The surface of interest lay on release factor glutamine methyltransferase from Elusimicrobiota. One part was a helix bearing the target's R39, T40, L43 and A44, followed by a loop from N45 to E48. Another brought together its P96, the acidic E99, E100 and E103, and the hydrophobic I267 and F268.

The target sequence was: MPTISHVLQGAVQRLEAAGSDEPQANAQWLLAHVLGVSRTWVLANGGEPFPADKEALFSRLLARKEAGEPLSHIVGMQPFCGLDIRVTPDVLTPRPETEELVERCAAQFERQGRYTFLDMCTGSGCIAVALANKFPNAAVLAVDISAAALRVAQENARLHRVDTRIQFLQSDLWENVMGTFDLIISNPPYIPTAQLAGLTREVKHEPRLALDGGEDGYAVTRPLCEAADGYLNPGGLLALELCQGQPWPLARGLMEIGWKAEVKKDIFNIERFVFARRK

The starting design was a 69-residue helical minibinder: MSSREEAARRLFEALKELAREVLGKEAKEVVEEAEEIMPYSRSPEDLLARLLERFADNLRVARFLRSLQ

Predicted complex (target, then binder):
Amino acid sequence: MPTISHVLQGAVQRLEAAGSDEPQANAQWLLAHVLGVSRTWVLANGGEPFPADKEALFSRLLARKEAGEPLSHIVGMQPFCGLDIRVTPDVLTPRPETEELVERCAAQFERQGRYTFLDMCTGSGCIAVALANKFPNAAVLAVDISAAALRVAQENARLHRVDTRIQFLQSDLWENVMGTFDLIISNPPYIPTAQLAGLTREVKHEPRLALDGGEDGYAVTRPLCEAADGYLNPGGLLALELCQGQPWPLARGLMEIGWKAEVKKDIFNIERFVFARRK
Amino acid sequence: MSSREEAARRLFEALKELAREVLGKEAKEVVEEAEEIMPYSRSPEDLLARLLERFADNLRVARFLRSLQ
């Protein structure tokens, strides 16, 4: 019957016709998931016959992807910083640029150091779990306003055996937060409310609470930054992911109130990150 | 010709196309390294593991390579 290569090609064509982003990558991931193999295996074994007993499952999952459902919801996980992070519709799917935020922050700390880290707006817990995994002697506080998000984050911490070093706290930003931290890291909701309607079908499946940054996009980041100084240890770092157009105005605002702030670009040369320390 | 050799060859050809699409200028270095080590790799997975080791300090390339796992 059809080979894996023929099935893959047909799936790519359907995802292209449906307007899916990255139709080739998504078709490969979906096929690999259905077959219980790696993408490498799919790419290396295109000549093998496609198992007939997998046809119905693949067809159902492909239809969900054609309808705009994120791949991560269909397969139930997203790779992040070398870890498999479970995701549901209750959380934002971990983004590649957020991996870069974590890696840039991690480069500023010693692996064996005893640190306290704060992941504000933790969502799936991906940042908190990645940091706890990279720093075996660190303690992490993971904060989110959504109890549903925190349940997903707690599951991820258990799956990666870092749950004893991550504390989870339901809080509207700083409201219930106590203590001071060596790093405050956040991928907060930053999308201006009026722009939510223009998001892709895939992003629209994600919780609005994780996306909506209010009228100007700063409804979460502004109060986050305004109080952050009181929660940092001496020499501590504030690190934020934002969308294009936001990092420089935020960094300037921080510098006006005494921070040393920098704007950094992601791997696609888009201004994406703000890193700040008190002078 | 072994099935291992065929599978490694197929991965290498796919990698060339994907790397050019995803990595732009950096694709050349990755493809050149892959071409050099592919005849000595025991399997497609071994080829990928060797590339991951070689490019561990390049975030963009490492992310691309991990996405193939």

All structures and binding outcomes here were computed, and none was measured. Each variant was made from the best design so far, called the parent, and mutations always refer to the binder.

The first variant, L51A+L68V, scored below the starting design. Both mutations shortened leucines, in helices 3 and 4. Neither design could be placed reliably on the target, so contacts could not explain the drop.

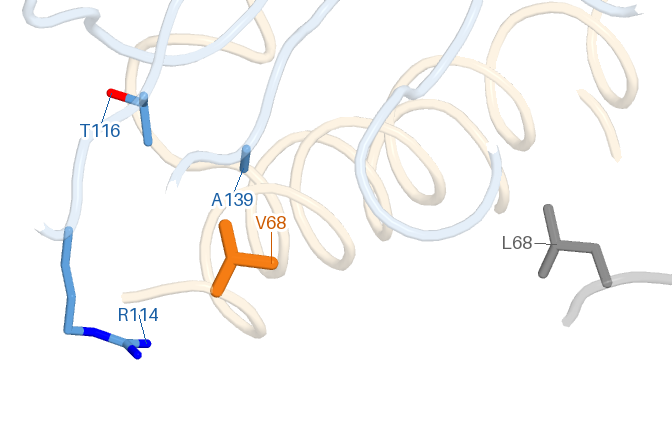
L68V near target R114, T116 and A139, with the old binder overlaid on the new pose; close-ups show old side chains in gray, new ones in orange and target residues in blue. Only one of the repeated predictions is pictured each time, with dashes for its possible hydrogen bonds; the text follows the consensus of the predictions, so the two can differ.

With A14L+R63V, predicted affinity fell. Helix 1 gained hydrophobic bulk and helix 4 lost a positive charge, but the binding geometry remained too uncertain to interpret.

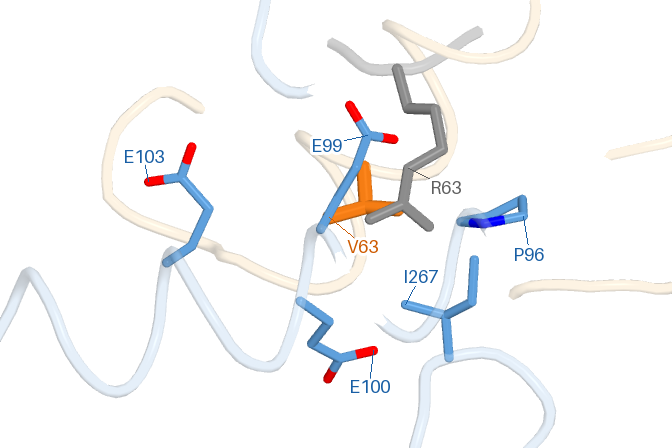
R63V with target P96, E99, E100, E103 and I267.

The predicted effect of R66A+L68P+Q69S was negative. Proline may have disturbed the end of helix 4, though there was no dependable complex to support that idea.

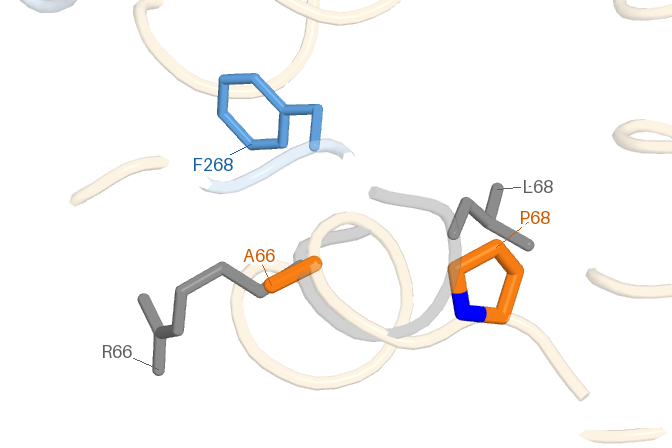
R66A+L68P near target F268, with the old binder overlaid on the new pose.

R10M+L11R+L59F also scored below the starting design. It shifted a positive charge along helix 1 and put an aromatic ring on helix 4, again without settling where the binder sat.

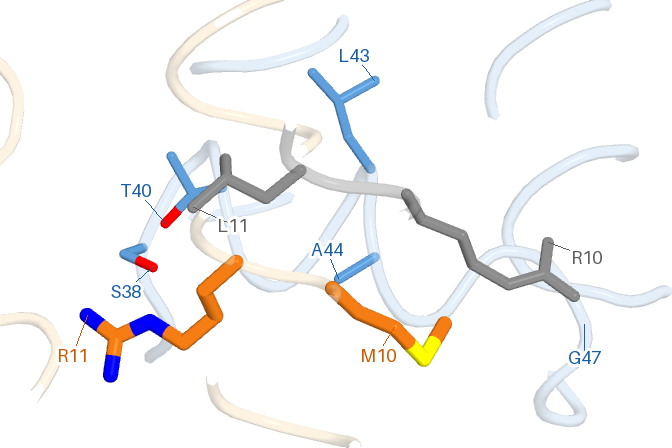
R10M+L11R with target S38, T40, L43, A44 and G47.

With V22K+L59M, predicted affinity rose, and this variant became the parent. The binder now had a well-defined position. Its K22, in helix 1, formed a salt bridge with target E22, while its flexible M59, in helix 4, lay against target E100 and I267. Either mutation, or both, could have been responsible.

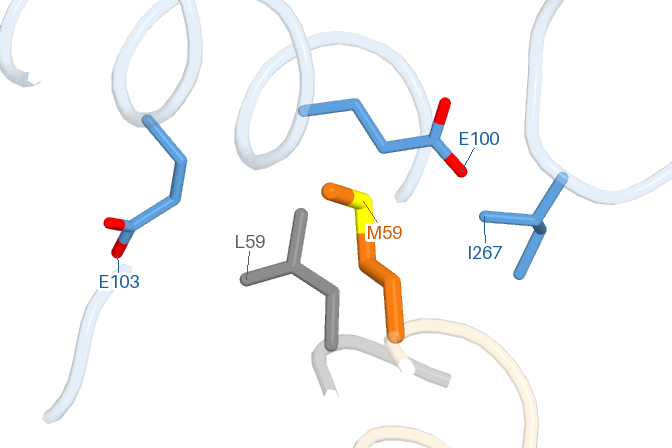
L59M beside target E100, E103 and I267.

R63F+S67W+L68W scored far below that parent. The binder's R63 had paired with target E100 and rested against P96, I267 and F268. The backbones of binder S67 and L68 had hydrogen-bonded to target R39 and T40, respectively, with the leucine against target L43. After the change, the defined pose was gone, plausibly because phenylalanine removed a useful charge and the tryptophans crowded a close backbone approach.

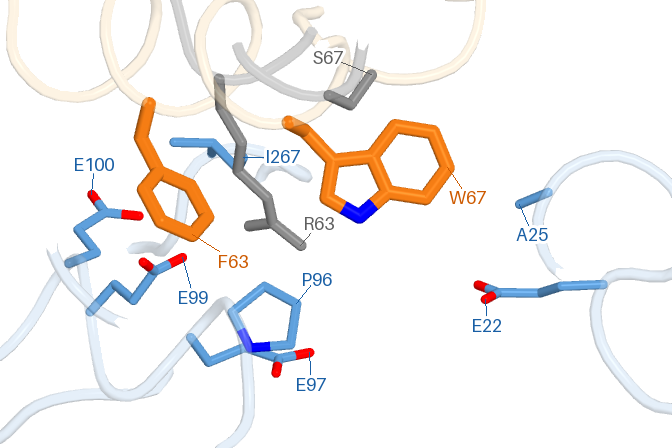
R63F+S67W with target residues including E22, P96, E100 and I267.

For S2Q+S3T+L48M, the predicted effect was strongly positive, and all three were carried forward. In the binder's opening loop, S2 had made no lasting contact, whereas the longer Q2 hydrogen-bonded to target N45 and the backbone of A44. Position 3 stayed unengaged. In helix 3, M48 packed against target T40, which leucine had only grazed. Elsewhere, binder R63 gained a hydrogen bond to the backbone of target P96, while binder R10 lost its bond to that of A44. Better reach at positions 2 and 48 seemed the likeliest explanation.

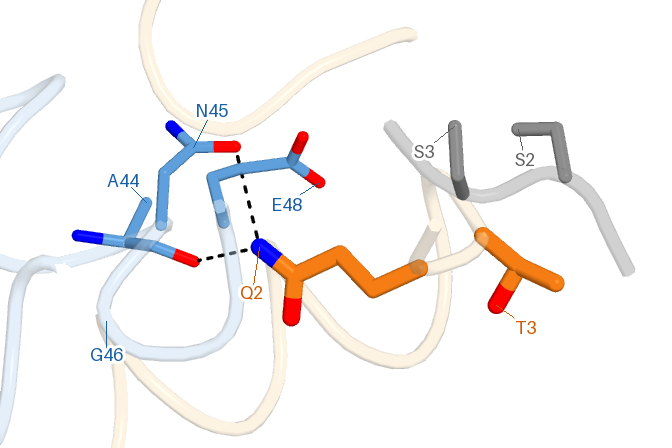
S2Q+S3T near target A44, N45, G46 and E48, with the old binder overlaid on the new pose.

Predicted affinity fell sharply with R10V+M59R+Q69L. Valine at position 10 preserved the contact with target A44. Arginine at 59 still met target I267, but no longer packed against E100 and brought its charge near the target's positive R104. Leucine at 69 lost the backbone pairing with target R39 and only brushed S38 and T40. Binder R63 also lost its bonds to target P96 and E100, suggesting that the disruption spread beyond the mutated sites.

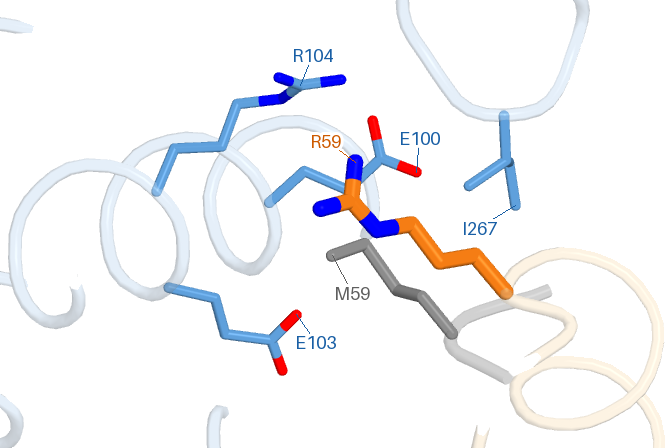
M59R among target E100, E103, R104 and I267.

A7R+R60K scored above the parent and replaced it. In helix 1, alanine had scarcely reached target A44 and N45. Arginine lay along both, hydrogen-bonded to N45 and formed a salt bridge with target E48. Lysine at 60 kept the contact with target I267. Binder Q2 also shifted, trading its hydrogen bond to target N45 for packing against N45 and G47 and a bond to the G47 backbone. Fuller coverage of this loop probably helped.

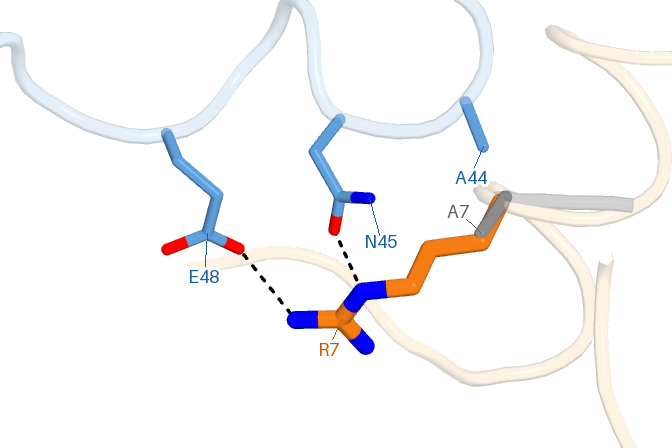
A7R beside target A44, N45 and E48.

With M1R+A8L+L18E, predicted affinity rose, and the set was kept. Position 1 still only skimmed target E48, and position 8 had no persistent partner. The clearest change was at 18, in helix 1, where a leucine loosely adjoining target Q24, R39 and L43 became a glutamate salt-bridged to R39. That charge match was a plausible source of the gain. Binder E45 also settled against target T40, and binder L68 moved its packing from target R39 to L43.

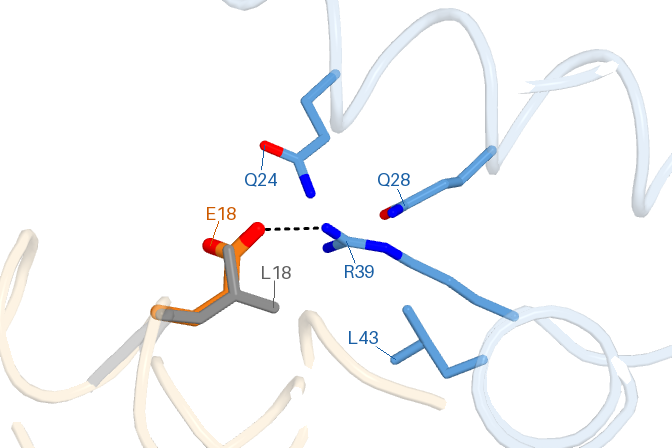
L18E with target Q24, Q28, R39 and L43.

E17H+E18Q+L68E had a strongly negative predicted effect. Position 17 lost its faint contact with target Q24, and neutral Q18 gave up the salt bridge to target R39. Binder E68 formed its own bridge to R39, but lost the packing on target L43 and the backbone-to-backbone bond with T40, though it still hydrogen-bonded to that residue. Binder E45 came away from T40 too. The relocated salt bridge apparently could not repay these losses.

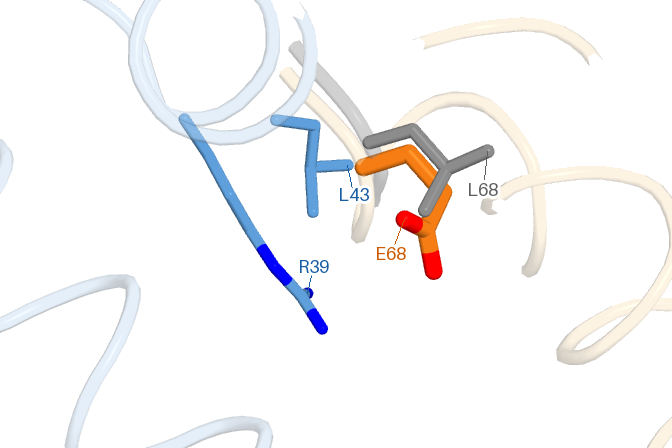
L68E beside target R39 and L43.

R1S+R7A+L11F scored about level with the parent, which was retained. Position 1 remained marginal. By now binder R7 was only packing against target A44 and N45, and alanine surrendered most of that. Binder Q2 regained a hydrogen bond to target N45 but lost its packing there and its bonds to the G46 and G47 backbone. Meanwhile, phenylalanine at 11 added target A44 to leucine's contacts with T40 and L43, so gains and losses may have cancelled.

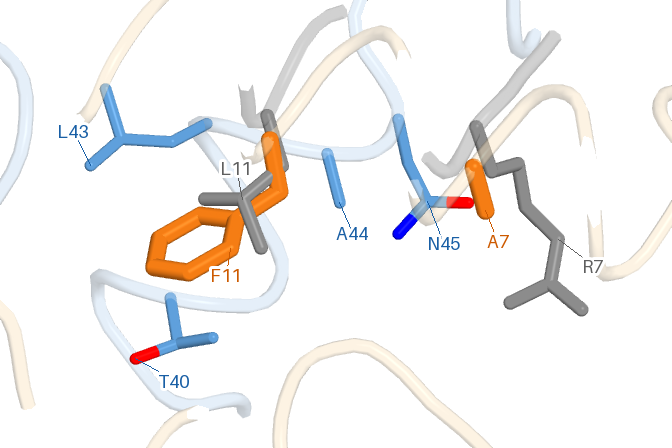
R7A+L11F with target T40, L43, A44 and N45.

R10W+E18R+M48Q sent predicted affinity far down. Tryptophan extended position 10's contacts from target A44 and G46 to S5 and G47 as well, and glutamine at 48 exchanged packing on target T40 for a hydrogen bond. But arginine at 18 faced target R39 with a like charge, and binder R63 lost its salt bridge to target E100. The worse charge pairing likely outweighed the added contacts, although no mutation was tested alone.

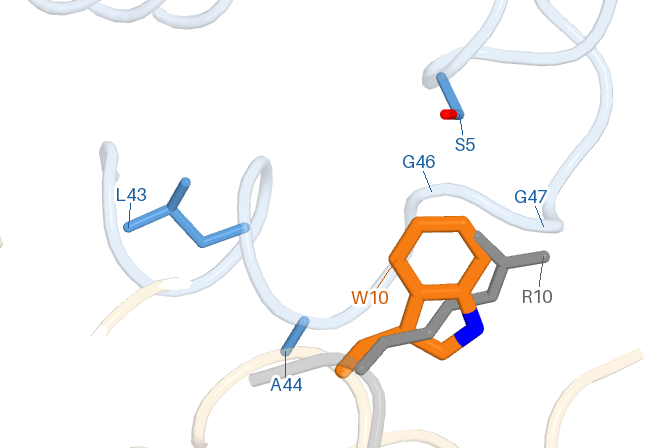
R10W with target S5, L43, A44, G46 and G47.

R1N+R63D scored far below the parent. Asparagine at 1, like arginine, hardly met target E48. Aspartate at 63, however, lost the hydrogen bond to the target's P96 backbone and the salt bridge to E100, and placed a negative charge near E99. Reversing the charge beside this acidic patch was the probable cause.

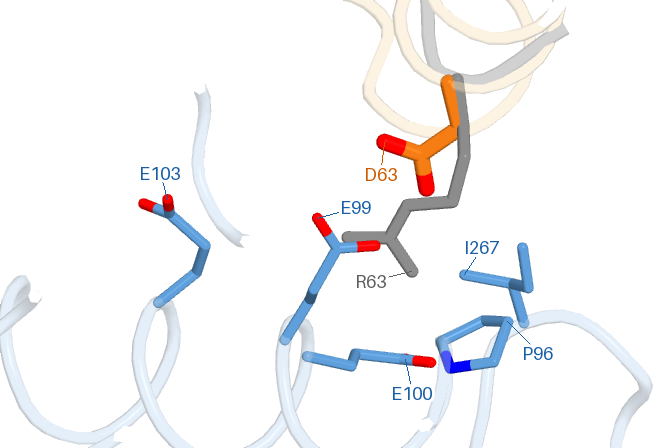
R63D with target P96, E99, E100, E103 and I267.

The best design overall therefore carried M1R+S2Q+S3T+A7R+A8L+L18E+V22K+L48M+L59M+R60K. It scored far above the start, and its interface was predicted with confidence.

Its sequence was: RQTREERLRRLFEALKEEAREKLGKEAKEVVEEAEEIMPYSRSPEDLMARLLERFADNMKVARFLRSLQ

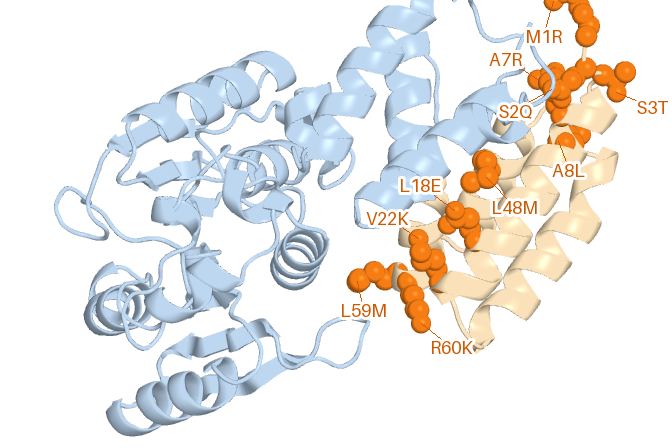
The whole final complex, with the target in pale blue, the binder in pale orange and side chains that differ from the start as orange spheres.

So what did this target want from a binder? Bearing in mind that mutations always came in groups, the predictions favored complementary charges: glutamate at binder position 18 facing target R39, and arginine at 63 facing target E100 and the P96 backbone. They favored hydrophobic side chains over target T40 and L43, supplied by binder L11, A14, M48 and L68, with the backbone of residues 67 to 69 close enough to hydrogen-bond to target R39 and T40.

Along target A44 to E48, they favored long polar side chains, with binder Q2 bonding to the backbone and R7 and R10 packing alongside. Binder M59 and K60 covered target I267, and the lysine also reached F268. The predictions disfavored variants that set like charges against target R39, E99 or R104, loaded the end of helix 4 with bulky aromatics, or gave up the backbone pairing at the binder's tail.